Biochemist: An arginine stands out at this site, reaching from a target loop to hydrogen-bond with the binder's backbone. The target is a CENP-V/GFA domain-containing protein from Alphaproteobacteria, with this sequence: MKKLKCHCGEVEAEINIPYNFEKFLKCNCSICKRKGAIMSMVKNENFKIIKGEDKLKLYQFHSKVAKHYFCSNCGIYTHHNPRSNPAMTGFNVGCIDDIDTFKLENVSVNNGLSHPLDKD

The starting 93-residue minibinder is: GRVDERLARRAFRLVVRIWGGDDRDMRPLRELRRIFDRLSPRERRELLRLVVRRIRRRGYDESITENLLHFFHELYKVLAGEPDYSYEEMLRQ

Structure prediction before any mutation:
């Protein structure tokens, strides 16, 4: 069980994930490129806002399938439900105090662009 | 309007393009929205059923099928204006 916090402390979440989890990723889609966060993923049932749900700002665009959340006070991007699978929650690993994102190894890059099954 | 296999195939191709395409390209979403806007609620559910069937029968890997079904479920709720329509109900159709 890990705790996620924004910078100002107004938003907190609990994440049901192994303490020693090691799946870290960056997405190269347009919004993910700009936010620059190292993310990890759990099923929605394993992510729970425990403080400040009313302080979260939702951002959506285009199809509005993906849901992107930020702390409305400090602006920290905390989590999202991705377009690729909205039943998953991606969370900003930099919001977990006992993880040093500058010392992480094996951060993979997810392709957030077109799927190879359908050609442009 | 009548929902048939031709419309279902067109809608399916649009769904896949929205799912996997450039997130700044609005053209396939606008076309799919136009299709939905012309349909009654009953016809939207019929189209949903046919598109879900196409996704499940396409021969994709199980993980790709699961992702695309979750994506389409959320997209359908937005396009049809049915925010409470459950994923489980969709799969039973």
């Amino acid at each position: 069980m890990k705790k996620l916090k924004c910078h100002c402390g107004e938003v907190e979440a609990e994440i049901n994930i192994p303490y020693n989890f090691e799946k870290f990723l960056k997405c190269n889609c347009s919004i993910c490129k700009r936010k620059g966060a190292i993310m990890s993923m759990v099923k929605n049932e394993n992510f729970k806002i425990i403080k400040g749900e009313d302080k979260l700002k939702l951002y959506q665009f285009h199809s509005k399938v993906a849901k992107h959340y930020f702390c409305s006070n400090c602006g920290i991007y905390t989590h999202h439900n991705p377009r690729s699978n909205p039943a998953m929650t991606g969370f900003n690993v930099g919001c977990i105090d006992d993880i040093d994102t500058f010392k992480l190894e094996n951060v993979s890059v997810n392709n957030g662009l077109s799927h190879p099954l359908d050609k442009d | 309007g009548r929902v048939d296999e031709r419309l279902a195939r067109r809608a399916f191709r649009l769904v896949v393009r929205i799912w996997g395409g450039d997130d700044r390209d609005m053209r396939p979403l606008r076309e799919l929205r136009r299709i939905f806007d012309r349909l009654s609620p009953r016809e939207r559910r019929e189209l949903l059923r046919l598109v879900v069937r196409r996704i499940r029968r396409r021969g994709y890997d199980e993980s790709i099928t699961e992702n695309l079904l979750h994506f389409f479920h959320e997209l359908y709720k937005v396009l049809a204006g049915e925010p409470d329509y459950s994923y489980e109900e969709m799969l039973r159709q």

Structural biologist: All the structures here are computed models, so every binding outcome is a prediction rather than a measurement.

Biochemist: What does L75Y do to the starting binder?

Structural biologist: It is predicted to impair binding severely. L75, in helix 4, rests against the target's V65, whereas the tyrosine mutant has no reliable placement. A larger, hydroxyl-bearing ring probably fits this hydrophobic contact poorly.

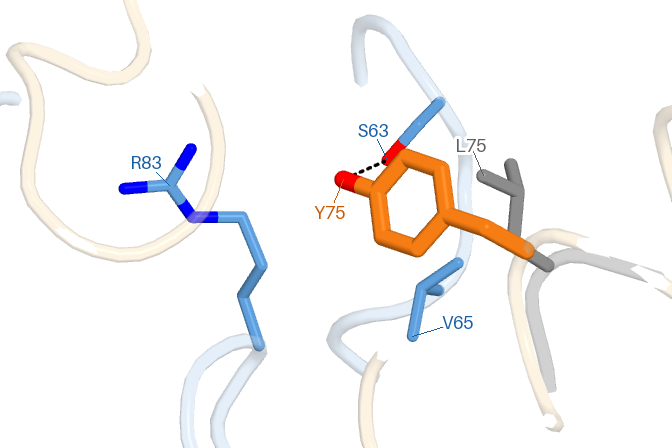
L75Y, with the old side chain gray, the new one orange, and target residues S63, V65 and R83 blue. Dashes in these pictures mark polar contacts in a single prediction; the discussion ignores those that don't recur across predictions.

Biochemist: And N67D, on the same helix?

Structural biologist: The modelled interface deteriorates. Both side chains touch and hydrogen-bond to the target's N85, so the contacts don't explain it. The added negative charge may be unwelcome.

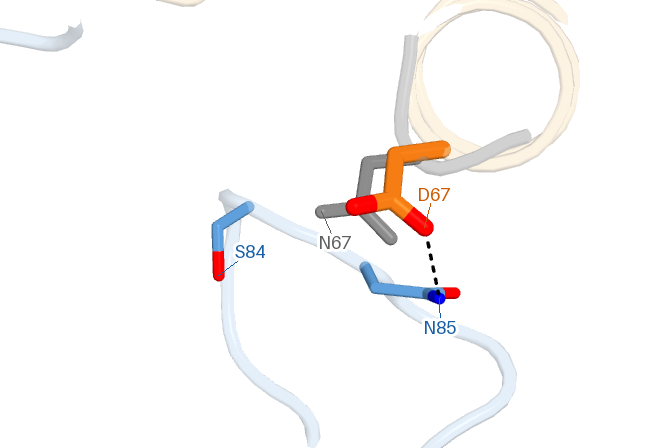
N67D beside target residues S84 and N85.

Biochemist: How about L29Y, in helix 2?

Structural biologist: This mutant is predicted to bind more tightly and becomes the current lead. Leucine touches the target's H62 and S63, tyrosine only S63. Meanwhile, the binder's D23 trades a backbone hydrogen bond to H62 for packing against it. That rearrangement may help, though the cause is unclear.

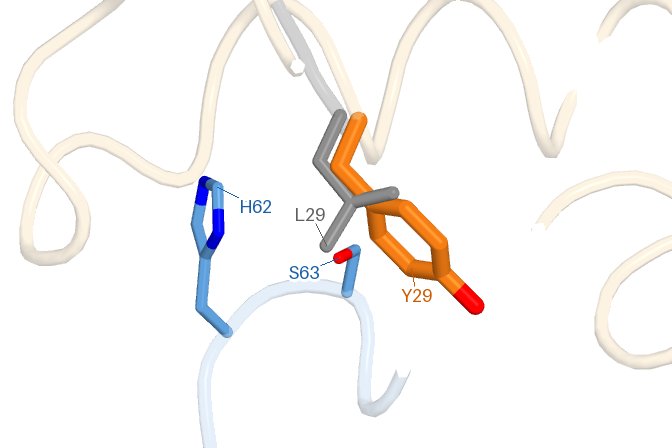
L29Y with target residues H62 and S63.

Biochemist: What happens on adding R58Q?

Structural biologist: The modelled interface improves, making L29Y+R58Q the current lead. Neither residue at this helix 3 position contacts the target consistently. Elsewhere, the binder's V16 gains a backbone hydrogen bond to target H115, and its W19 meets target P116, suggesting an indirect benefit.

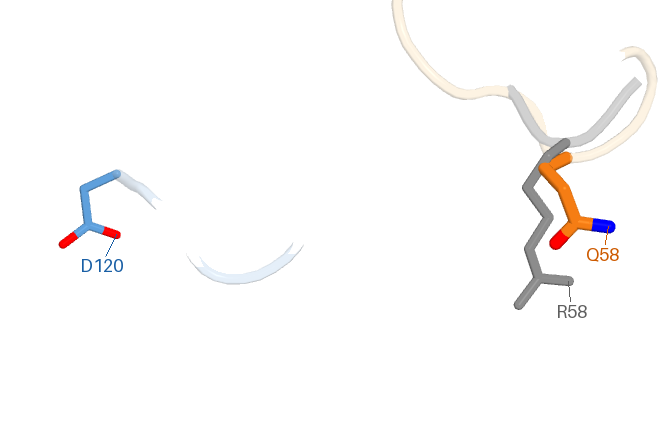
R58Q shown with target residue D120.

Biochemist: With both carried forward, what does M26H do?

Structural biologist: It is predicted to destabilize the complex greatly. In helix 2, histidine lies against the target's H62 as methionine does. However, binder D23 loses its packing with H62, and binder H70 with target N85. A new salt bridge from binder E74 to target K67 apparently cannot compensate.

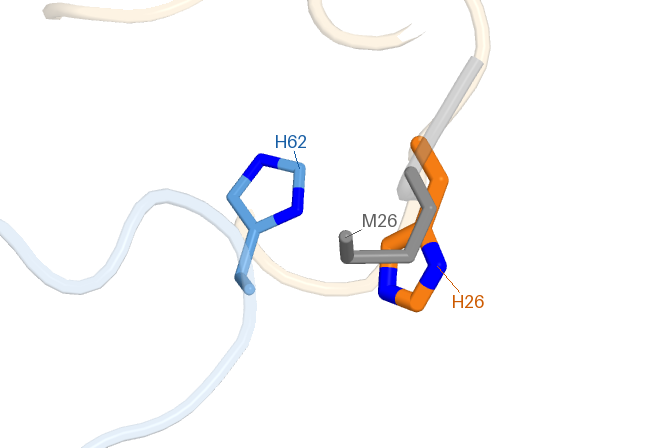
M26H next to target residue H62.

Biochemist: What about D23K, in the loop before that helix?

Structural biologist: Predicted binding is far weaker, and no dependable bound arrangement emerges. Aspartate hydrogen-bonds to the target's S30 and nestles against F61 and H62. Lysine is longer, positive and unable to accept a hydrogen bond, which probably spoils that fit.

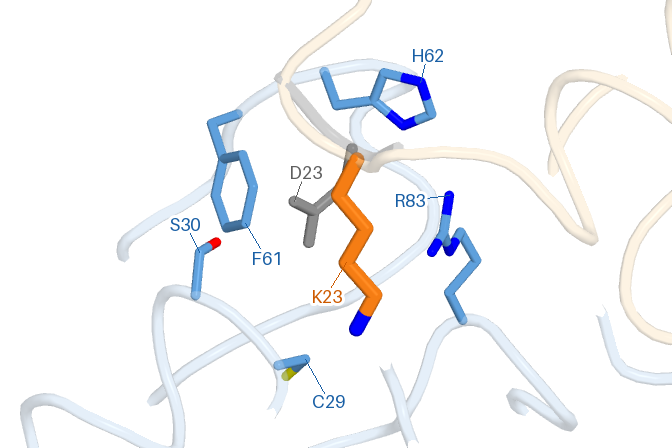
D23K overlaid on the earlier design's pose, with target residues S30, F61, H62 and R83.

Biochemist: And E74F, back in helix 4?

Structural biologist: It is predicted to impair binding sharply. Glutamate lies against the target's V65 and P86, but with phenylalanine the binder's position becomes uncertain. Although those neighbours are hydrophobic, a rigid ring may be too bulky.

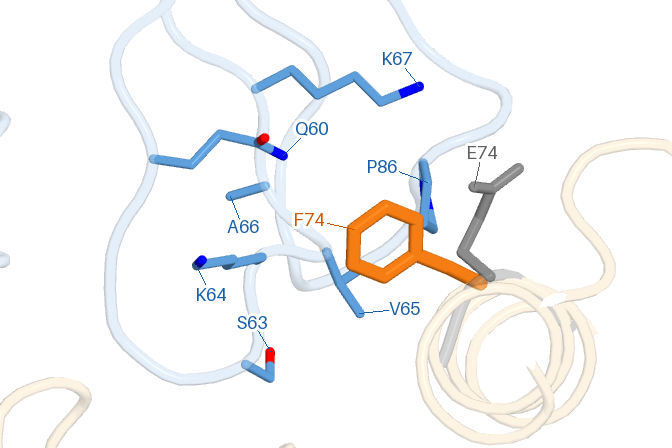
E74F laid onto the earlier design's pose, near target residues V65, K67 and P86.

Biochemist: How does the loop edit R24L fare?

Structural biologist: The modelled interface deteriorates badly. Arginine touches the target's S30 while sitting near the similarly charged R34. Leucine removes that pairing, keeps S30 and adds target H62, so the contacts leave the loss unexplained.

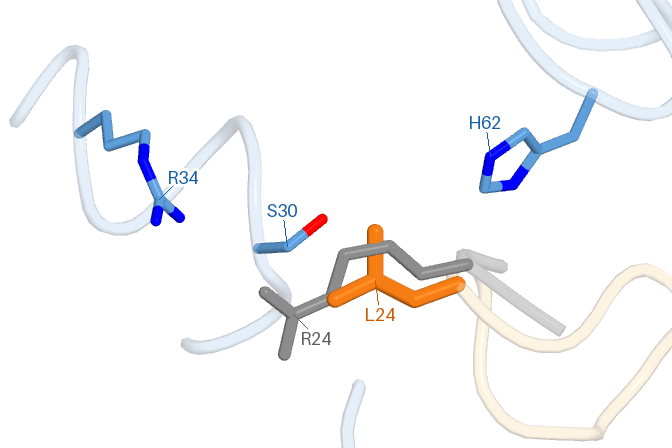
R24L among target residues S30, R34 and H62.

Biochemist: What about W19F, in helix 1?

Structural biologist: This mutant is predicted to bind much more weakly. Tryptophan hydrogen-bonds to the target's S84 backbone and covers H115, P116 and L117. Phenylalanine retains the backbone bond to target R83 and touches S84, but loses the rest, plausibly because its ring is smaller and lacks an NH. Binder V16 also loses its bond to H115.

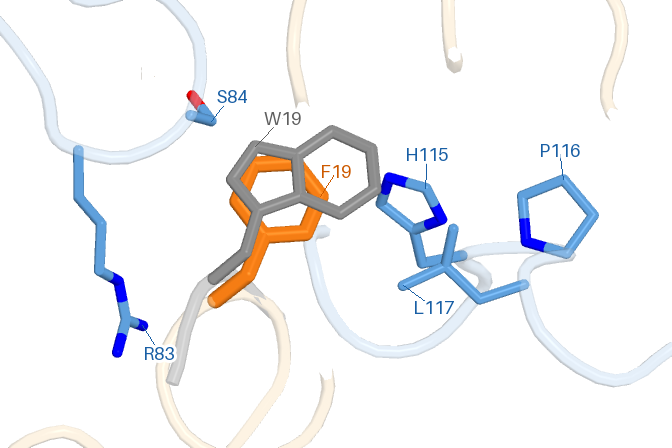
W19F with target residues R83, S84, H115, P116 and L117.

Biochemist: And W19Q?

Structural biologist: It is predicted to destabilize the complex severely, leaving no trustworthy docking. Glutamine can donate a hydrogen bond but has no aromatic face. Together, these mutants suggest that the site needs both features of tryptophan.

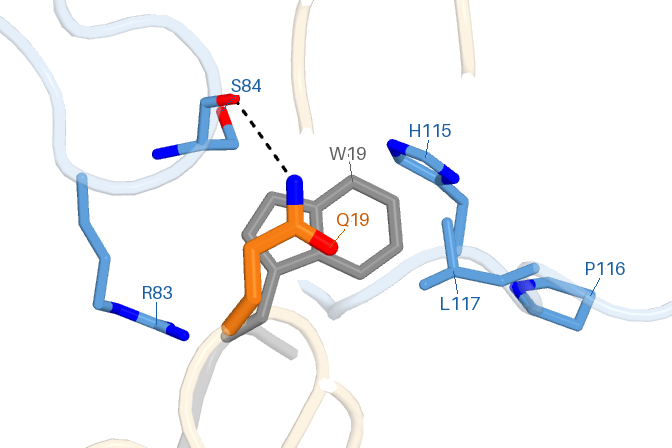
W19Q alongside target residues R83, S84, H115, P116 and L117.

Biochemist: What does D22I do in the adjoining loop?

Structural biologist: The modelled interface deteriorates greatly. Aspartate only grazes the target's H62 and R83, and isoleucine makes no lasting contact. Yet binder I18 and G21 lose their backbone bonds to R83, and binder D23 leaves target F61. D22 may therefore hold the loop in shape.

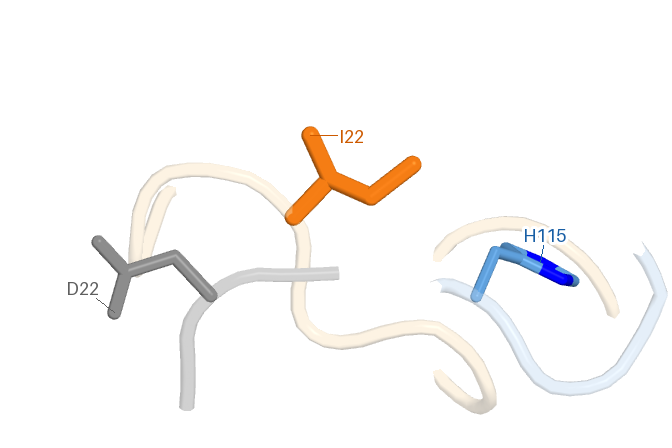
D22I shown with target residue H115.

Biochemist: How about R24A?

Structural biologist: Much weaker binding is predicted. Alanine gives up arginine's contact with target S30 and merely brushes H62. Binder D23 also slips off target F61, and binder H70 off target N85. Since leucine fares poorly too, arginine seems to contribute more than any repulsion from target R34 costs.

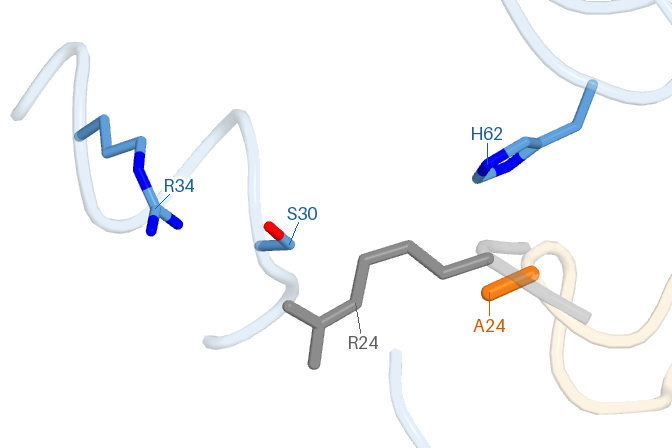
R24A near target residues S30, R34 and H62.

Biochemist: And N67G, in helix 4?

Structural biologist: Predicted binding is essentially unchanged, so the current lead stays. Glycine loses the hydrogen bond to target N85 and only skims S84, N85 and P86. That bond appears dispensable, which fits the idea that aspartate's problem is its charge.

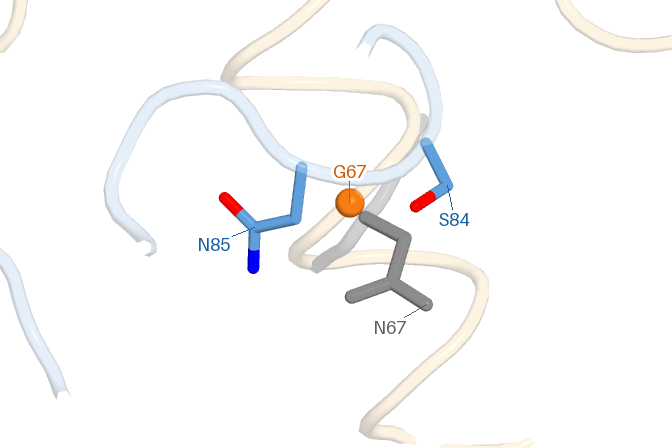
N67G beside target residues S84 and N85.

Biochemist: What happens with F71T, a turn further along?

Structural biologist: It is predicted to impair binding heavily. Phenylalanine presses against the target's V65 and R83, while the threonine mutant finds no convincing position. A small, polar side chain probably leaves that space unfilled.

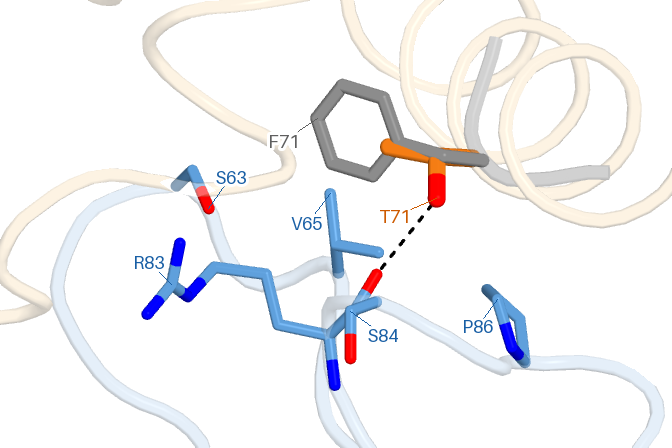
F71T with target residues including V65 and R83.

Biochemist: And E74K?

Structural biologist: The complex is predicted to be far less stable, with no clear binding geometry. Glutamate's contacts are with target V65 and P86, but target K67 is nearby and may repel lysine. Taken with E74F, this suggests that both shape and charge matter.

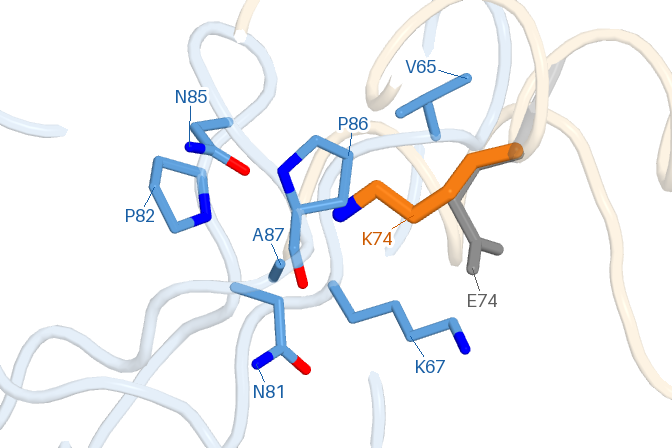
E74K superimposed on the earlier design's pose, with target residues V65, K67 and P86.

Biochemist: What does M26L do?

Structural biologist: The modelled interface deteriorates markedly. Leucine keeps methionine's contact with target H62, but binder H70 loses target N85 while binder E74 gains a salt bridge to target K67. Histidine causes those shifts too, so methionine's flexible, unbranched chain may seat the binder better than either replacement.

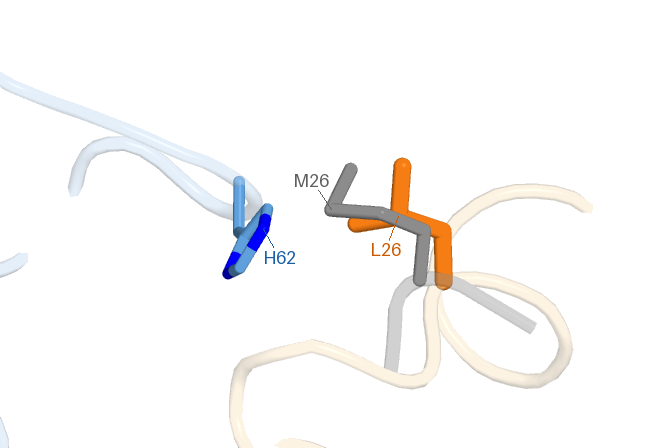
M26L next to target residue H62.

Biochemist: Which design comes out best overall?

Structural biologist: L29Y+R58Q, which is predicted to bind far more tightly than the starting design. Its sequence is: GRVDERLARRAFRLVVRIWGGDDRDMRPYRELRRIFDRLSPRERRELLRLVVRRIRRQGYDESITENLLHFFHELYKVLAGEPDYSYEEMLRQ

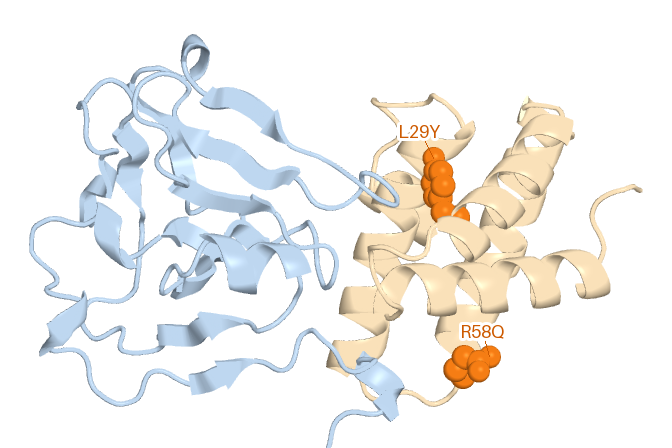
The whole final complex, with the target pale blue, the binder pale orange, and the L29Y and R58Q side chains as orange spheres.

Biochemist: So what does this target want from a binder?

Structural biologist: The predictions favor tryptophan at binder position 19, bonding to target S84 and covering H115 through L117, with the neighbouring backbone engaging target R83. In the binder's loop they favor aspartate at 22, apparently for shape, aspartate at 23 to bond with target S30, and arginine at 24. Flexible M26 and aromatic Y29 suit the target's H62 and S63, while glutamine at 58 seems to help indirectly.

On helix 4, they favor aromatic F71, acidic E74 and aliphatic L75 around the target's V65. Position 67 tolerates glycine but disfavors aspartate. They argue against shrinking 19 or 71, placing rings at 74 or 75, reversing the charge at 23 or 74, and assuming that a loop residue is expendable because its contacts look slight or unfavorable.